Edits to a minibinder designed against a bacterial DUF4411 family protein

Target sequence: MKVATLVAQAQGMKTGAMEEFLKGADPWLIAKALTSGATVVTHEVRNLDAKRKFIIPNLCEQLNVPYMNTFELLHHLNARFVLP

Starting binder sequence: SALAAGEIVLTREGKLRFRSLDDLIRAIREHARRNGRLKLEVDPSAVPPTERADRLEISMDGEIAYVRKRDGSVVYLDDRAAAALREILDALRN

All structures and outcomes below are computed predictions about the interface, and none was measured in a laboratory.

The first candidate carried binder edits A4Y and I64M and performed about the same in silico as the baseline (the best design so far, initially the starting binder). A4 had only grazed target N69 and F71, and tyrosine found no stable contact. M64 stayed against target L29 and K32 but lost isoleucine's contact with W28. Neither edit was kept.

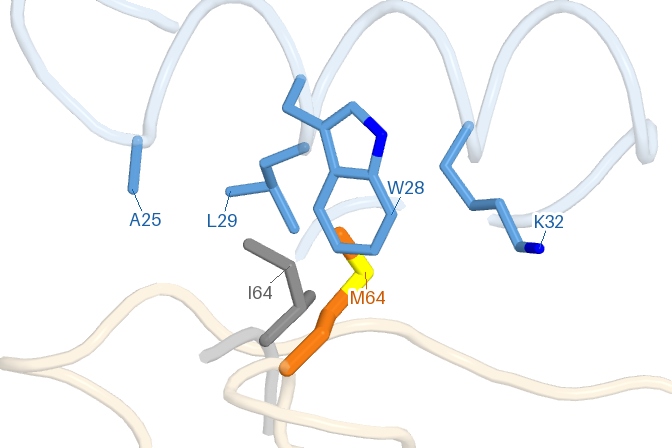
Binder edit I64M near target W28, L29 and K32, with the old side chain gray, the new one orange and target residues blue. Throughout, dashed lines are the polar contacts of just the one model drawn; the text counts only contacts that most of the models share.

A4K with R80W was predicted to be harmless, and the baseline stood. Both binder positions were peripheral, with R80 only brushing target H43, and neither new side chain settled against the target.

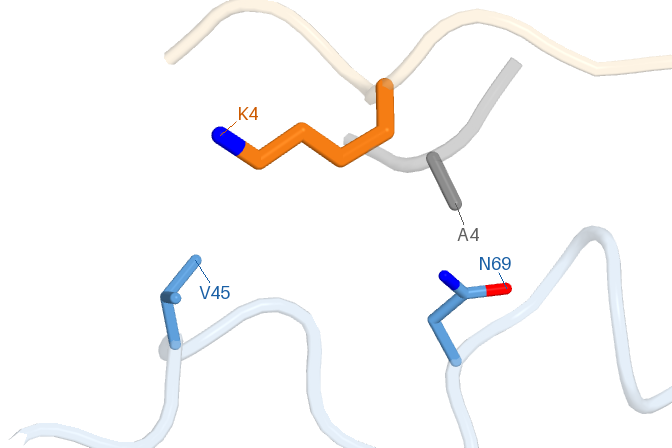
Binder edit A4K with target V45 and N69.

With L77D, the binder was predicted to bind far more weakly, and the edit was rejected. Binder L77, in the last strand, had packed against target V41, whereas the aspartate variant could not be docked with confidence. Placing a charge against a hydrophobic surface was probably costly, and aspartate also favors strands poorly.

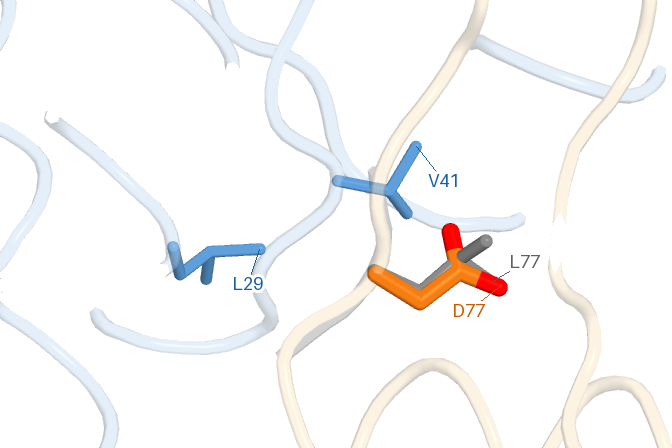
Binder edit L77D with target L29 and V41.

T11E outperformed the baseline in silico and was carried forward. In the loop after the binder's first strand, T11 had made a backbone hydrogen bond with target F81 and packed against V82. Glutamate kept these, reached target L83 and hydrogen-bonded to its backbone. Elsewhere, contacts with target F71 shifted from binder L3 and L24 to I8. The longer side chain's reach along the end of the target chain may have supplied the gain.

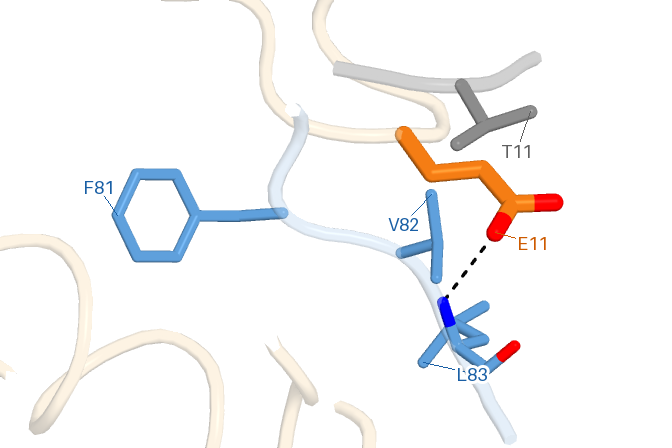
Binder edit T11E with target F81, V82 and L83.

Predicted binding was much weaker with L3M and L85K, which were discarded. Binder position 3 had no stable target contact before or after. L85, in the binder's second helix, had lightly touched target T70, L73 and L74, and lysine did not. A charge beside this largely hydrophobic patch was the likelier cause, although the edits were not tested separately.

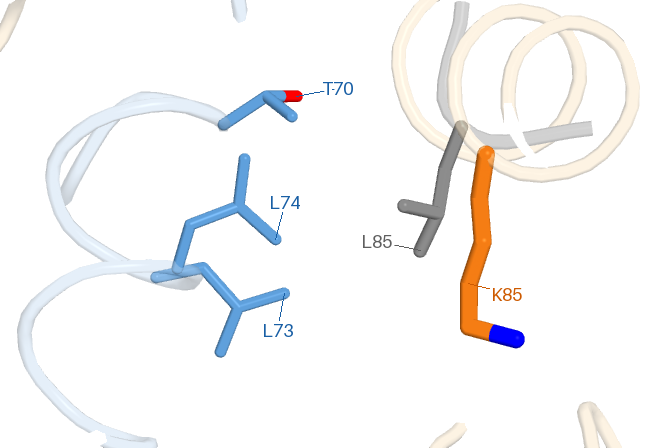
Binder edit L85K with target T70, L73 and L74.

The candidate bearing L40H and L56P underperformed in silico and was dropped. L40, in the binder's third strand, had packed against target A79 and F81, while the more polar histidine merely skimmed target R80. P56 gained packing against target L77, but binder E11 lost its hydrogen bond to target L83. The lost leucine packing could explain the decline, though proline may also have strained its loop.

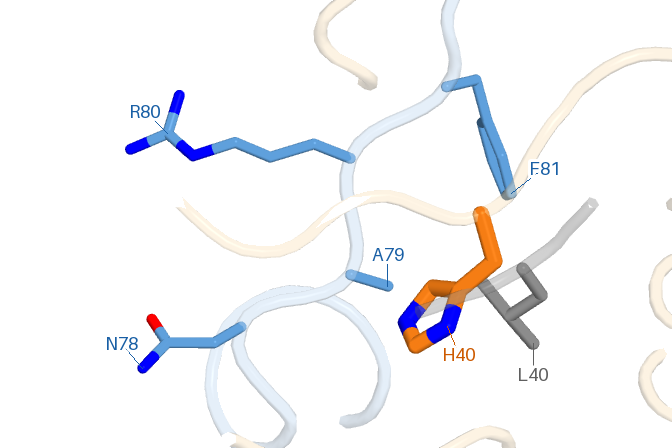
Binder edit L40H with target A79, R80 and F81.

I8F and V42L together left predicted binding essentially unchanged and were not adopted. In the binder's first strand, F8 retained isoleucine's contacts with target F71, L74 and F81 and added H75. Binder L42 kept target A79 but lost L77. Larger hydrophobic residues appeared to fit without net benefit.

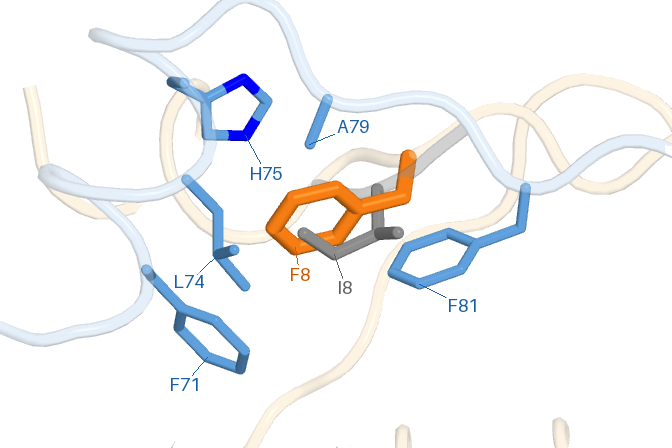
Binder edit I8F with target F71, L74, H75 and F81.

D78K with L85N was predicted to be very harmful, so the baseline remained. Binder D78 had hydrogen-bonded to target T42 while lying near the like-charged E44. Lysine gave up T42, formed salt bridges with target D26 and E44, and kept the backbone bond to V41. Binder N85 lost leucine's light target contacts, and binder D43 lost its backbone bond to target L77. Either edit could have been responsible, but this second polar replacement of L85 added to the suspicion that the position needed a hydrophobic residue.

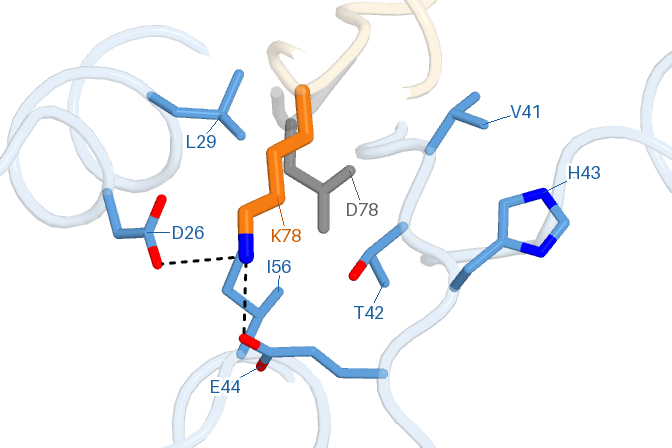
Binder edit D78K with target D26, V41, T42 and E44.

E41Q made no appreciable difference in silico and was set aside. Glutamine in the binder's third strand lost the salt bridge to target R80 but preserved the backbone bond to that residue and the packing against V82. The charge pair therefore seemed dispensable.

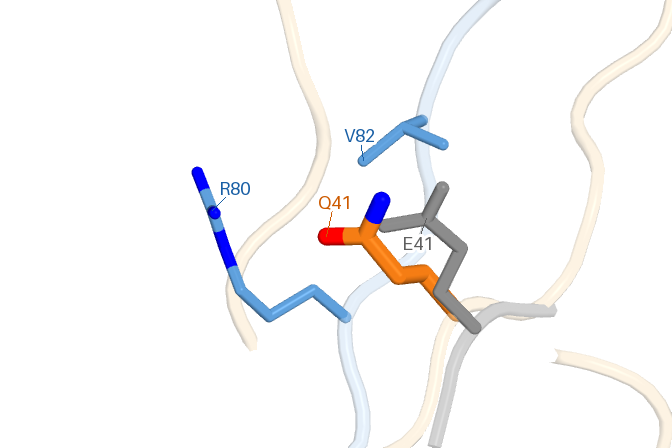
Binder edit E41Q with target R80 and V82.

V42A was predicted to be harmless but was not retained. Valine in this binder loop had packed against target L77 and A79, whereas alanine only brushed them and N78. That packing apparently contributed little.

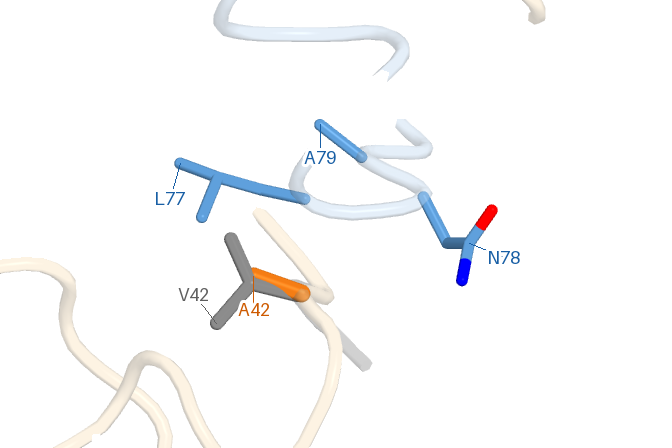
Binder edit V42A with target L77, N78 and A79.

The E11Y candidate was level with the baseline in silico, and E11 stayed. Tyrosine kept the backbone bond to target F81 and the packing against V82 and L83, but lacked the hydrogen bond to the L83 backbone. Binder H31 and L38 also lost contact with target L83. The earlier gain over threonine thus probably owed more to reaching L83 than to glutamate's charge or hydrogen bond.

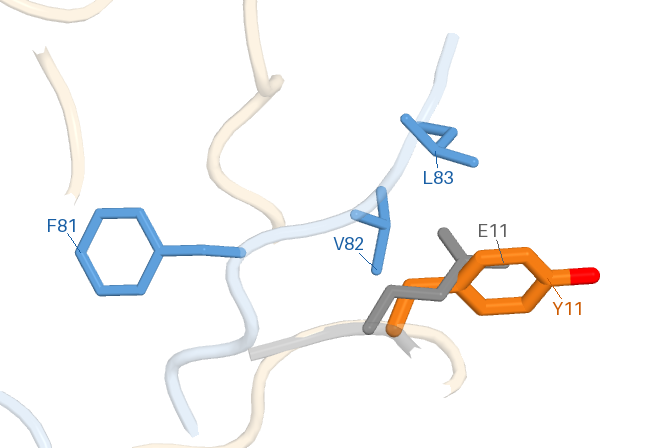
Binder edit E11Y with target F81, V82 and L83.

With L3Y and Y76F, predicted binding was comparable to the baseline's, and neither was kept. Binder position 3 again made no lasting contact. In the binder's last strand, F76 reproduced tyrosine's packing against target L29, K32, A33 and A38 and its backbone bonds with T39 and V41, suggesting that the hydroxyl was unnecessary.

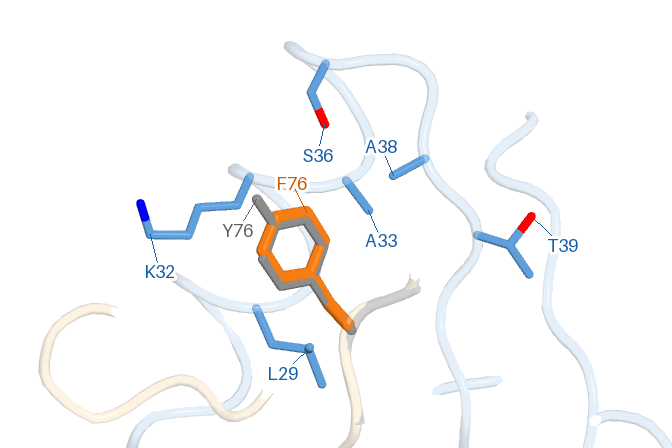
Binder edit Y76F with target L29, K32, A33, A38 and T39.

L21F with E41D neither outperformed nor underperformed in silico, leaving the baseline in place. F21, in the binder's first helix, covered target H43, T70 and F71 as leucine had. Despite being shorter, binder D41 preserved the salt bridge and backbone bond with target R80 and the contact with V82.

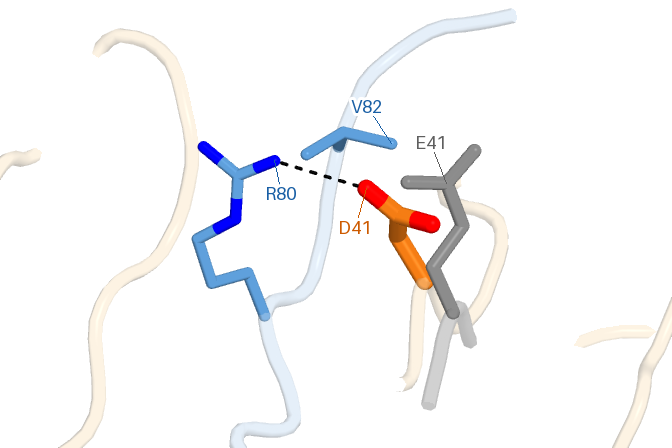
Binder edit E41D with target R80 and V82.

K39E had no clear effect on predicted binding and was not carried forward. This residue in the binder's third strand kept its backbone bond with target V82, while its packing moved from V82 to P84. Tolerance of the reversed charge suggested that the backbone mattered most here.

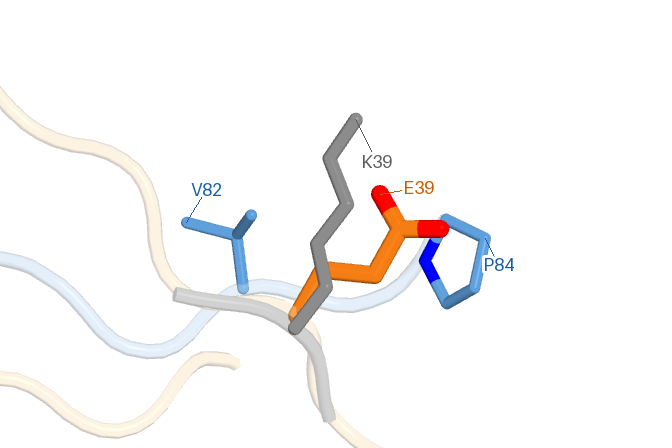
Binder edit K39E with target V82 and P84.

S20N with Y76E underperformed by a wide margin in silico and was rejected. Binder position 20 only grazed target F71 with either residue. E76 kept the backbone bonds and formed a salt bridge with target K32, but lost contact with A38. Meanwhile, binder D61 lost its own bridge to target K32, and binder I64 its packing against target L29. Exchanging a ring for a charge on this mostly nonpolar surface was the more plausible cause, although it was not isolated.

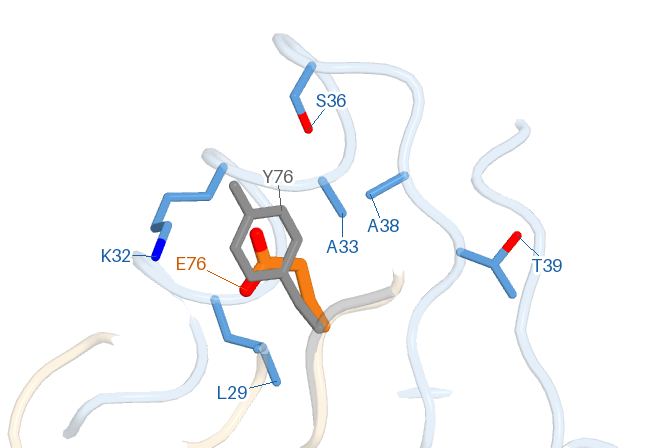
Binder edit Y76E with target L29, K32, A33 and A38.

D61E was predicted to be neutral, and the baseline was unchanged. Glutamate in the binder's fourth strand maintained the salt bridge with target K32 and added some packing against it, so either acid appeared adequate.

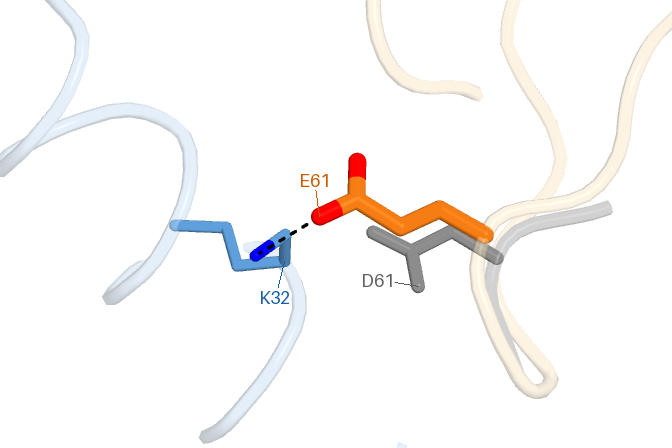
Binder edit D61E with target K32.

The candidate with L21I and H31Q matched the baseline in silico and did not replace it. Both positions lay in the binder's first helix. I21 retained the contacts with target H43, T70 and F71, while Q31 lost histidine's packing against target L83 at no evident cost.

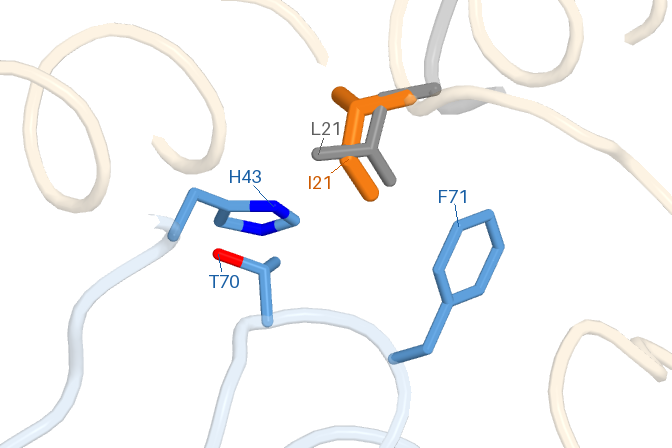
Binder edit L21I with target H43, T70 and F71.

With L3H and L92A, the binder was predicted to bind more tightly, and both edits entered the baseline. H3, like the leucine before it, had no stable target contact, and A92, near the binder's C-terminus, still packed against target F81. These contacts did not explain the gain, and neither edit could be credited alone.

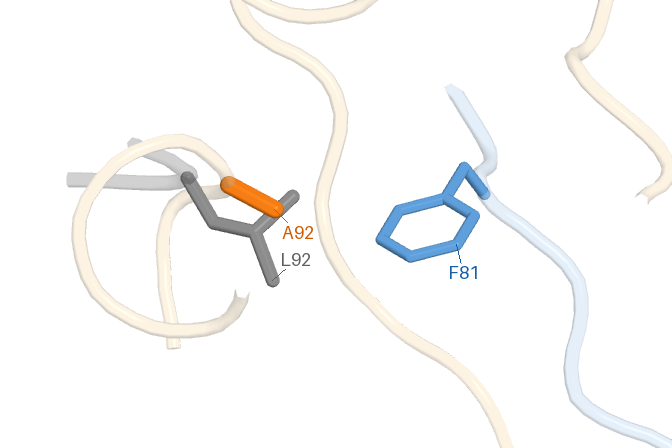
Binder edit L92A with target F81.

The best design overall carried L3H, T11E and L92A. It had a confidently modelled interface and far outperformed the starting binder in silico.

Final binder sequence: SAHAAGEIVLEREGKLRFRSLDDLIRAIREHARRNGRLKLEVDPSAVPPTERADRLEISMDGEIAYVRKRDGSVVYLDDRAAAALREILDAARN

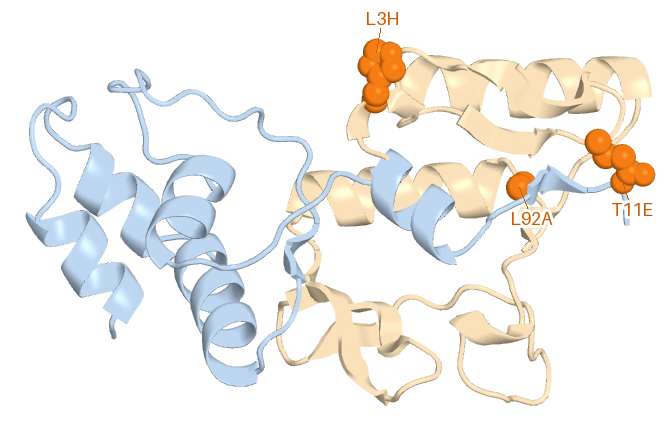
The final complex, with the target pale blue, the binder pale orange and side chains that differ from the start as orange spheres.

Overall, the predictions favored backbone pairing with two target segments, supported by hydrophobic packing. Along target L77 to L83, binder V9, E11, K39, E41 and D43 supplied backbone bonds, while I8, L10, I28, L38, L40, I88 and A92 surrounded target F81. Binder position 11 did best with a side chain long enough to reach target L83, whether glutamate or tyrosine, and position 40 appeared to prefer leucine to histidine. Along target T39 to V41, binder Y76 and D78 supplied the backbone bonds, with an aromatic ring favored at 76 and leucine at 77. Leucine, isoleucine or phenylalanine at binder position 21 served to cover target T70 and F71.

The predictions tolerated changes of charge at binder positions 39 and 41, either acid at 61, and smaller or larger nonpolar residues at 42. They disfavored aspartate at binder position 77 and, on the less certain evidence of paired edits, charged or polar replacements at 40, 76 and 85. New salt bridges did not rescue the candidates containing Y76E or D78K, so preserving nonpolar packing and backbone pairing appeared to be the better priority.